User: What is the target, and where on it does the binder sit?

Model: The target is an AsnC/Lrp-type transcription regulator ligand-binding domain protein from Actinomycetota. The binder, a nanobody, sits across a helical stretch and the neighboring strand. Nothing here has been made or assayed, so all structures and effects on binding are predictions.

User: Here are the sequences, each numbered sequentially rather than by an antibody scheme.

Target: MVHAYILIQTEVGKAAAVAAEISGIPGVSTAEDVTGPYDVIVRADADTVDQLGQLVVAKIQNVEGITRTLTCPVVHL

Starting nanobody: QVQLQESGGGLVQAGGSLRLSCAASGSIDRNNVMGWYRQAPGKEREFVAGIFWSLSPFYADSVKGRFTISRDNAKNTVYLQMNSLKPEDTAVYYCAVDRMRGGFFQEYDREKDRYWGQGTQVTVSS

Modelled complex:
Amino acid sequence: MVHAYILIQTEVGKAAAVAAEISGIPGVSTAEDVTGPYDVIVRADADTVDQLGQLVVAKIQNVEGITRTLTCPVVHL
Amino acid sequence: QVQLQESGGGLVQAGGSLRLSCAASGSIDRNNVMGWYRQAPGKEREFVAGIFWSLSPFYADSVKGRFTISRDNAKNTVYLQMNSLKPEDTAVYYCAVDRMRGGFFQEYDREKDRYWGQGTQVTVSS
């Protein structure tokens, strides 16, 4: 099981719509519009690193209104 | 920059097959994803299939089991084998490359990191 946070910048005024659409994607546990330098923060979970990459590329990055993403896998020290 | 050239589109009867190709040229980092999108008249562009540099493929639910994506990393070319074609598969098919910048940096900028081909028409008649 792998976990990641995806930090998302959206077009002006699109954060709520982007968060709502992403919340419906299988593998996403939360998607919340936020204040700060990013507009949406997503928590995603997958069985493997490859499945996480598929979720990010095939689903999340294709949502209308997204301009930038930064994927931050959770690490265990 | 990256330039993409699609080929292989055409007219085919329902139940038939087509194979699309897309050759990428220019500066492409190894850590890229190549894929196919399609847009039918009056509809939004939708994802069809993608494949990582590692050759791990992934598909939209509507094409699973009928379409197969593959790539030749030596030629920077992606292929889409489309079998059991249906009239609803009729669309302009676009090749896309998503650049993944840096090894540990998983940053993605849609305007700067995604490149599109010109599209190739696929028409499936009844």

What holds them together?

Model: The nanobody's CDR3 runs along the target's strand, making backbone hydrogen bonds with Thr67, Thr69 and Thr71. Its Val33, Phe47, Phe52 and Phe58 cover the target's helix from Gly53 to Ala58. Mutations are always in the nanobody, and each mutant is compared with the template, the best design so far.

User: What does Tyr108 to Arg do? This CDR3 tyrosine rests against target Gln61, and its backbone bonds to target Thr69.

Model: It is predicted to be deleterious, and the mutant cannot be placed reliably. A flexible, charged chain is probably a poor substitute for a flat ring.

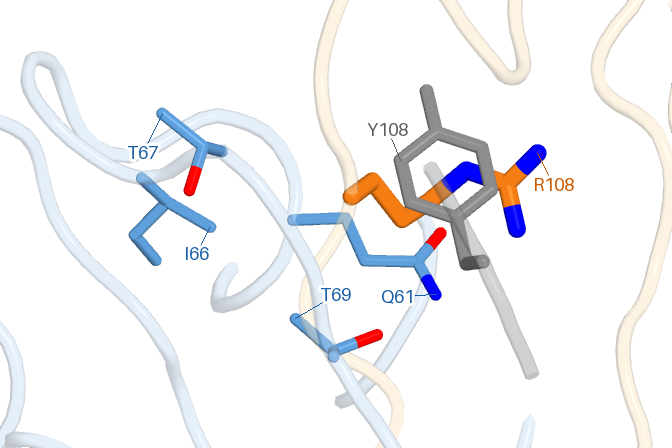
Tyr108 to Arg, overlaid on the earlier pose near target Gln61, Ile66, Thr67 and Thr69, with the old side chain gray, the new one orange and target residues blue. These views use one predicted model apiece and draw its polar contacts as dashes; the text goes by what most predictions agree on, which may be fewer bonds.

User: And Tyr108 to Val, at the same spot?

Model: It ranks worse, again with an uncertain pose. Valine suits strands but may be too short to cover target Gln61.

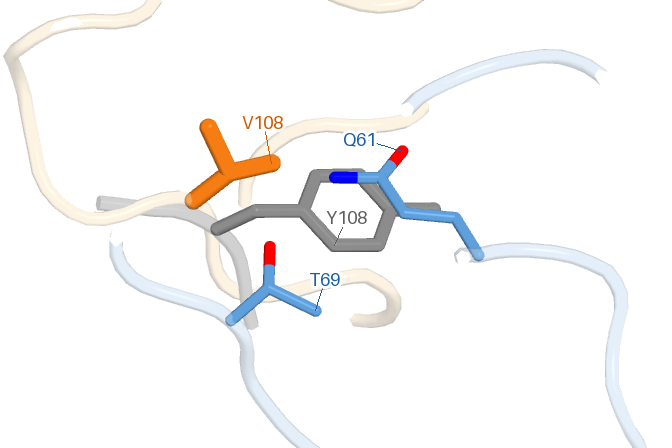
Tyr108 to Val, with target Gln61 and Thr69.

User: Arg114 in CDR3 hydrogen-bonds to target Asn62. What about Arg114 to Lys?

Model: The change is predicted to be neutral. Lysine only grazes Asn62, while binder Phe104 gains contact with target Val49 and binder Arg110 loses its packing against target Ile66. The hydrogen bond seems dispensable.

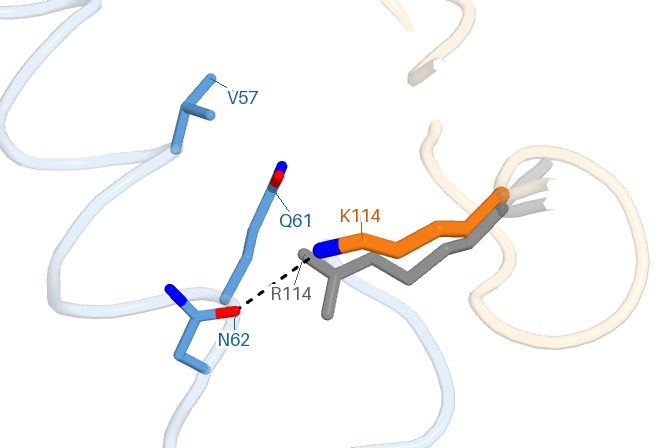
Arg114 to Lys, with target Val57, Gln61 and Asn62.

User: How does Phe52 to Leu fare? That CDR2 ring lies over target Gly53 and Gln54.

Model: It ranks about level with the template. Leucine may supply enough hydrophobic bulk, but the pose is too uncertain to tell.

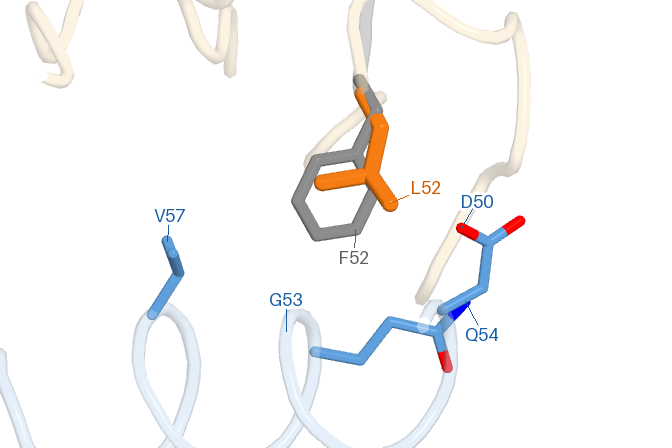
Phe52 to Leu, with target Asp50, Gly53, Gln54 and Val57.

User: Met100 in CDR3 has no stable contact with the target. What about Met100 to Tyr?

Model: This is predicted to improve binding, and it becomes the template. Tyrosine leans on target Gln61 and hydrogen-bonds to it, and binder Phe104 now meets target Val49, Leu52 and Thr71. The ring likely fills unused space and may steady the loop.

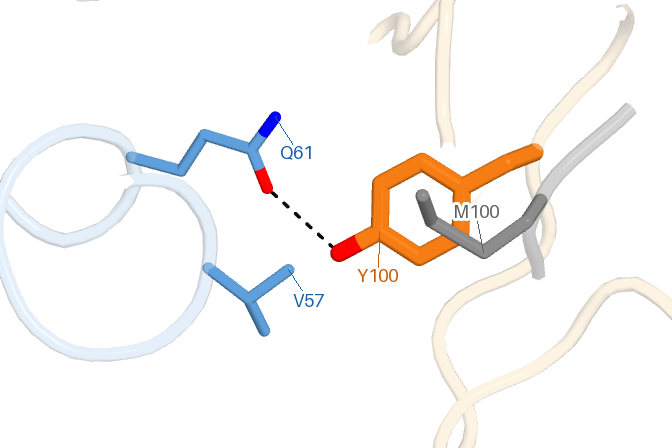
Met100 to Tyr, with target Val57 and Gln61.

User: What about Tyr108 to Lys with Asp109 to Asn? The tyrosine contacts target Gln61 and Thr69, and the aspartate forms a salt bridge with target Arg68.

Model: The pair underperforms in silico, with no dependable pose. Losing the ring, losing the salt bridge or adding positive charge near Arg68 could each contribute.

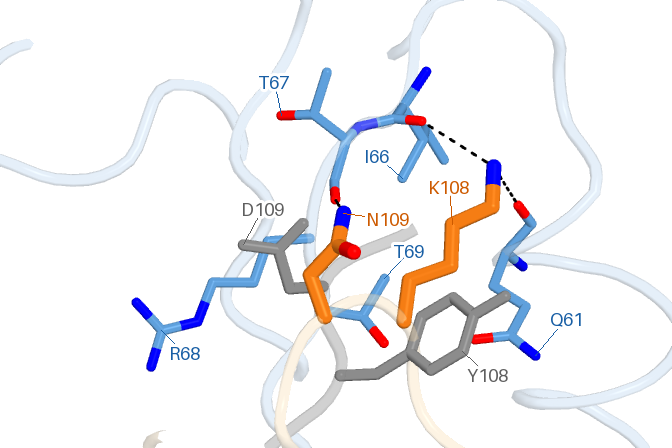
Tyr108 to Lys and Asp109 to Asn, with target Gln61, Ile66, Thr67, Arg68 and Thr69.

User: Tyr100 to Phe removes the hydroxyl from a residue hydrogen-bonded to target Gln61. What happens?

Model: The ranking hardly moves, so tyrosine stays. Phenylalanine sits against target Val57 and Gln61 without the hydrogen bond, suggesting that the ring matters more than the hydroxyl.

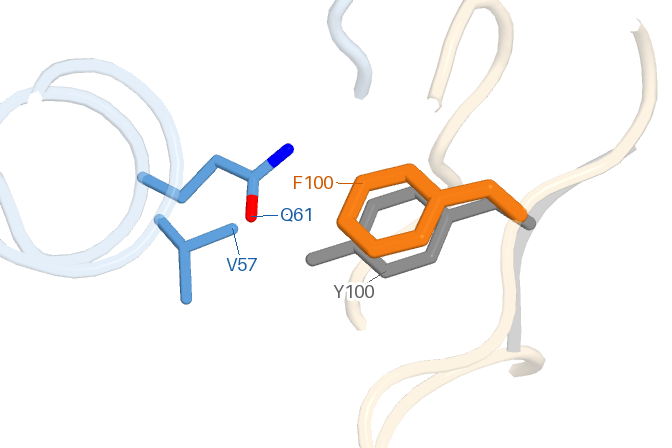
Tyr100 to Phe, with target Val57 and Gln61.

User: Glu107 in CDR3 only brushes target Thr69 and Leu70. What about Glu107 to Ser?

Model: It is predicted to be neutral. Serine makes the same light contact, so the charge apparently adds little in this template.

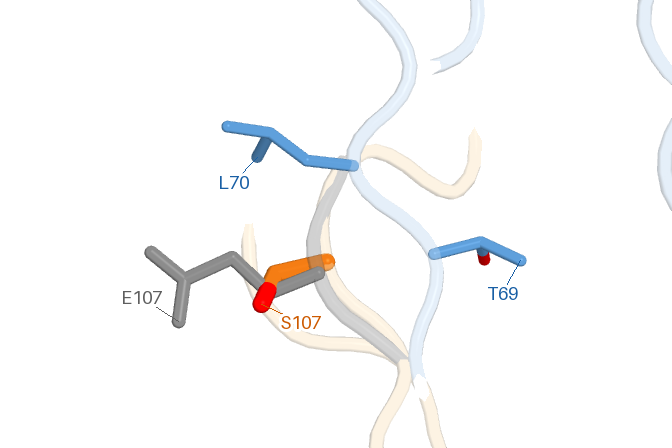
Glu107 to Ser, with target Thr69 and Leu70.

User: How about Phe52 to Tyr with Arg110 to Tyr? Phe52 covers target Gly53, Gln54 and Val57. Arg110 in CDR3 lies against target Ile66, hydrogen-bonds to the backbone of target Gln61, Val63 and Ile66, and pairs its own backbone with target Thr67.

Model: This is predicted to impair binding severely, and the pose is unresolved. Tyrosine cannot reproduce arginine's fan of hydrogen-bond donors, a plausible cause, though the added hydroxyl at 52 may also cost something.

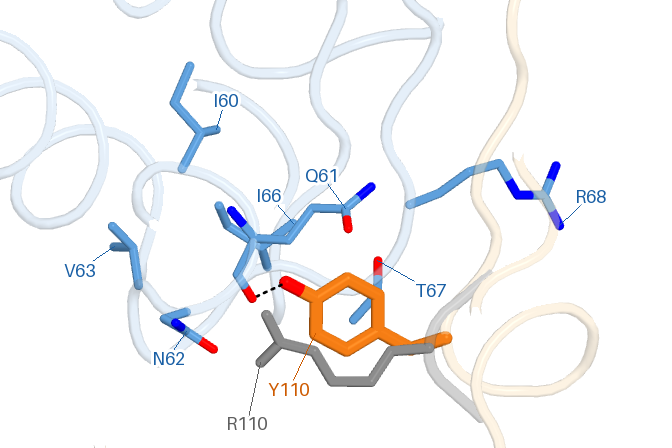
Arg110 to Tyr, with target Ile60, Gln61, Asn62, Val63, Ile66, Thr67 and Arg68.

User: What does Glu107 to Val do to that light contact with target Thr69 and Leu70?

Model: The mutant ranks about the same. Valine still only skims them, although binder Phe105 gains contact with target Val57. Like serine, it suggests a tolerant position.

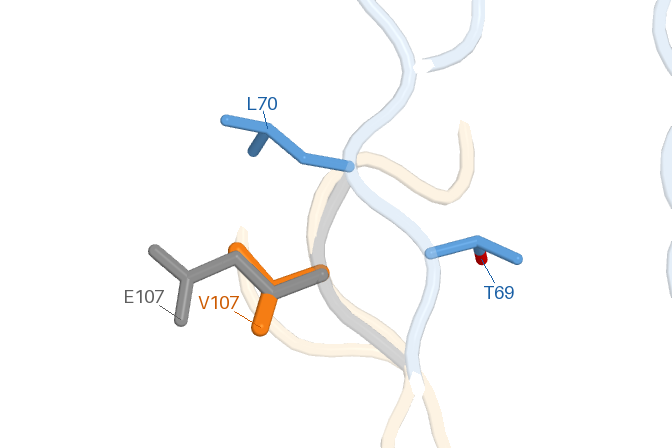
Glu107 to Val, with target Thr69 and Leu70.

User: And Tyr108 to Ser, replacing the ring on target Gln61?

Model: It is predicted to be strongly deleterious, with no trustworthy placement. Serine keeps a hydroxyl but presumably leaves Gln61 uncovered, which may also loosen the backbone pairing with target Thr69.

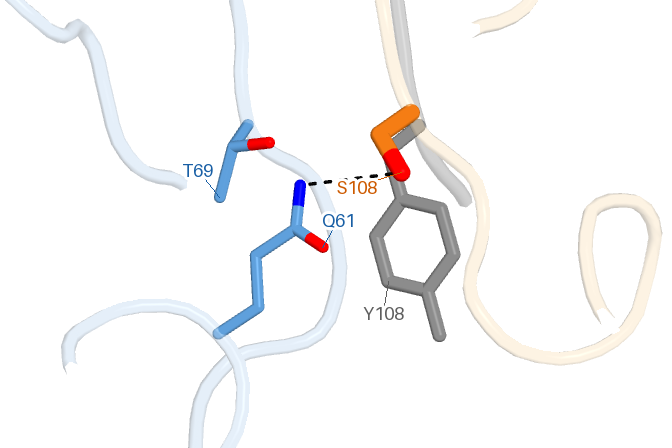
Tyr108 to Ser, with target Gln61 and Thr69.

User: Both Tyr100 and Tyr108 touch target Gln61. What about Tyr100 to Ser with Tyr108 to Phe?

Model: The combination ranks worse, and its pose is doubtful. Removing the ring at 100 is chemically the larger change, but this mutant alone cannot separate the two effects.

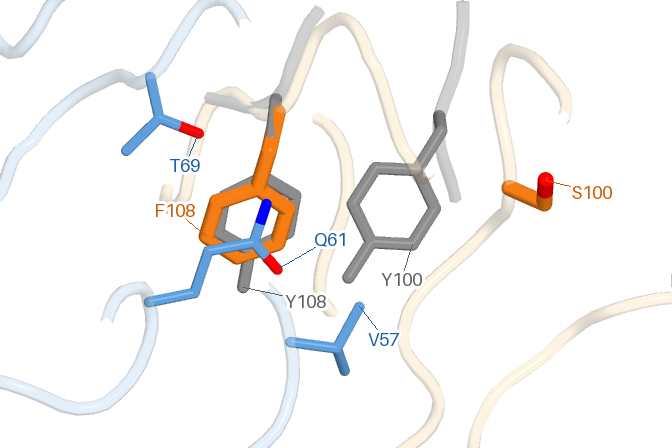
Tyr100 to Ser and Tyr108 to Phe, with target Val57, Gln61 and Thr69.

User: Gln106 in CDR3 touches target Leu70 and bonds backbone to backbone with target Thr71. What about Gln106 to Gly?

Model: It is predicted to leave binding about unchanged. Glycine makes only faint contact with target Thr69, Leu70 and Thr71, while binder Phe105 replaces Phe104 against Thr71. The loop may adjust enough to compensate.

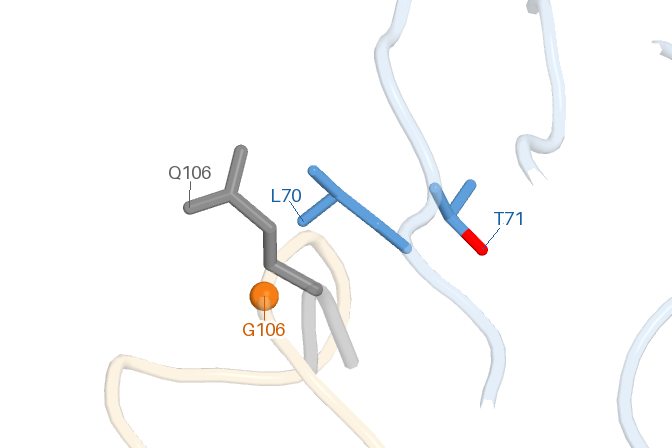
Gln106 to Gly, with target Leu70 and Thr71.

User: Pro57 in CDR2 just grazes target Gln54. What does Pro57 to Ser do?

Model: It performs like the template in silico. Serine is equally peripheral, and binder Glu107 settles against target Leu70. Proline's rigidity seems unnecessary here.

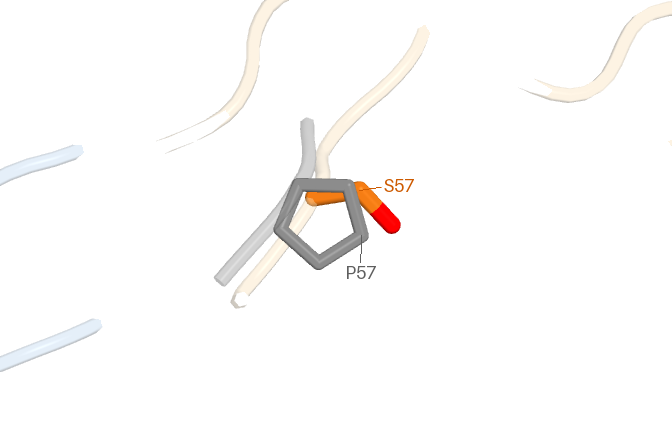
Pro57 to Ser, with no target residue near enough to draw.

User: What about Phe58 to Tyr with Tyr108 to Phe? Phe58 in CDR2 lies on target Gln54, Val57 and Ala58, while Tyr108 contacts target Gln61 and Thr69.

Model: The pair ranks far better and becomes the template. Tyr58 keeps the Val57 and Ala58 contacts but leaves Gln54, and Phe108 keeps both of the old contacts. Binder Tyr100 and Phe105 now reach target Val57, and binder Arg101 nears the like-charged target Arg68. Binder Tyr37 loses its hydrogen bond to target Asn62, while binder Phe52 and Phe104 leave target Gly53 and Leu52, respectively.

Better packing around Val57 may explain the gain, but neither mutation can be credited alone. Since Phe108 is accommodated here, Ser100 looks the likelier problem in the earlier pair.

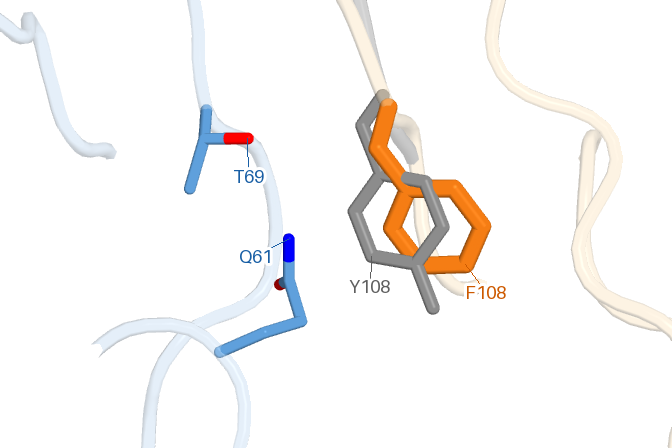
Tyr108 to Phe, with target Gln61 and Thr69.

User: Asp98 in CDR3 makes no lasting contact with the target. What about Asp98 to Val?

Model: It underperforms badly in silico. Valine makes no steady contact either, yet binder Tyr58 loses target Val57, binder Phe104 loses target Thr71, and a salt bridge between binder Glu107 and target Arg68 disappears. The aspartate may support the shape of CDR3 from within.

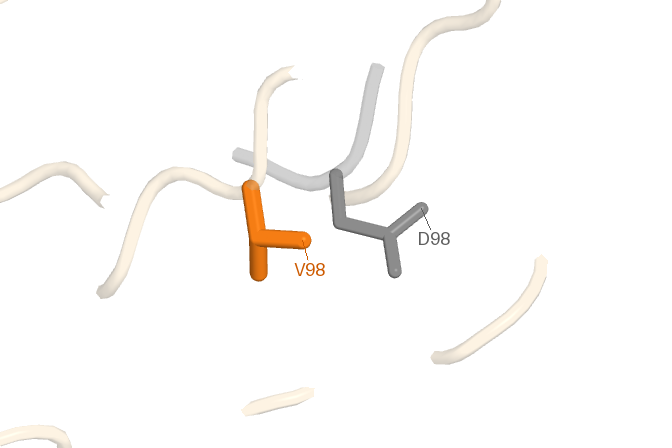
Asp98 to Val, with no target residue near enough to draw.

User: Ser54 in CDR2 also lacks a stable target contact. What about Ser54 to Asp?

Model: It is predicted to be beneficial and is carried into the template. Aspartate only brushes target Gln54, so the contacts do not explain the gain.

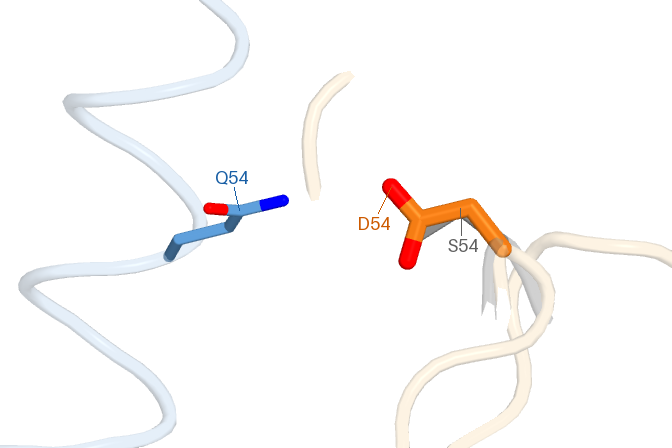
Ser54 to Asp, with target Gln54.

User: On this template, what does Asp98 to Val do, with the aspartate still clear of the target?

Model: It again ranks far worse. Valine stays off the target, and binder Tyr37 regains its hydrogen bond to target Asn62. That does not account for the drop, but the repeat fits a structural role for Asp98.

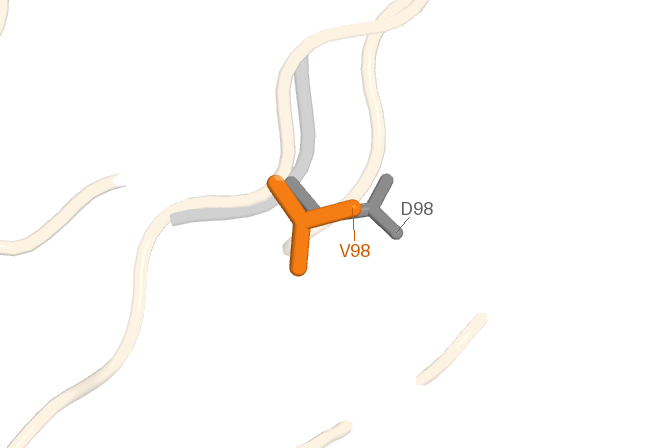
Asp98 to Val on the updated template, with no target residue near enough to draw.

User: Pro57 now has no steady target contact. What about Pro57 to Ala?

Model: It is predicted to be neutral, so proline stays. Alanine also remains clear of the target, which fits the tolerance seen with serine.

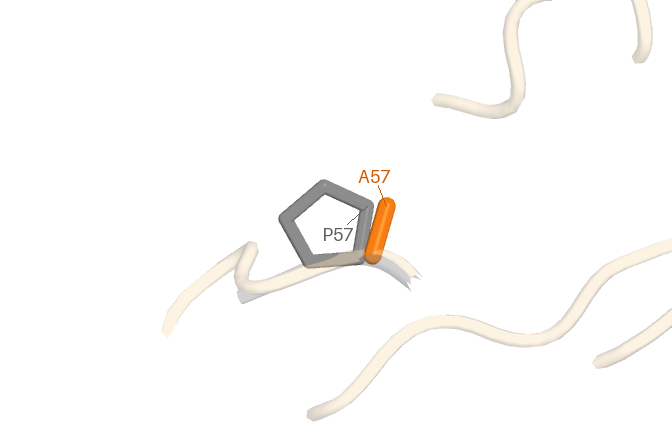
Pro57 to Ala, with no target residue near enough to draw.

User: Which design is best overall?

Model: The best carries Ser54 to Asp, Phe58 to Tyr, Met100 to Tyr and Tyr108 to Phe. It ranks far better than the start, and its interface is predicted with confidence.

Its sequence is: QVQLQESGGGLVQAGGSLRLSCAASGSIDRNNVMGWYRQAPGKEREFVAGIFWDLSPYYADSVKGRFTISRDNAKNTVYLQMNSLKPEDTAVYYCAVDRYRGGFFQEFDREKDRYWGQGTQVTVSS

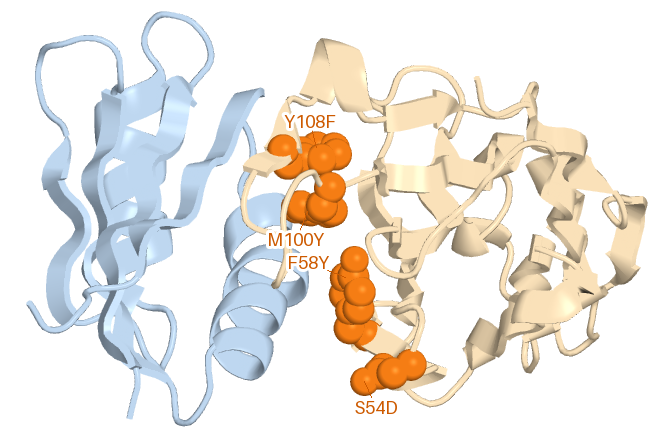
The whole final complex, with the target pale blue, the nanobody pale orange and side chains that differ from the start as orange spheres.

User: What does this target want from a binder?

Model: The predictions favor aromatic cover over the helix and backbone pairing along the strand. Binder Val33, Phe52, Tyr58, Tyr100 and Phe105 surround target Val57, while binder Phe104 reaches target Val49, Thr71 and Pro73. Target Gln61 is best served by rings at binder positions 100 and 108. Tyrosine or phenylalanine suits 100, and the favored combination is Phe108 with Tyr58. Aspartate is preferred to serine at binder position 54, for unclear reasons.

Along the strand, binder Gln106, Phe108 and Arg110 pair with the backbone of target Thr71, Thr69 and Thr67. In the final model, binder Asp109 and Arg110 form salt bridges with target Arg68 and Glu11, respectively. Both look worth keeping, although each was changed only alongside another mutation.

Binder positions 57, 106, 107 and 114 tolerate the substitutions tried. The predictions argue against small or positively charged side chains at 108, and against replacing Asp98 with a hydrophobic residue such as valine, even though it makes no steady contact with the target.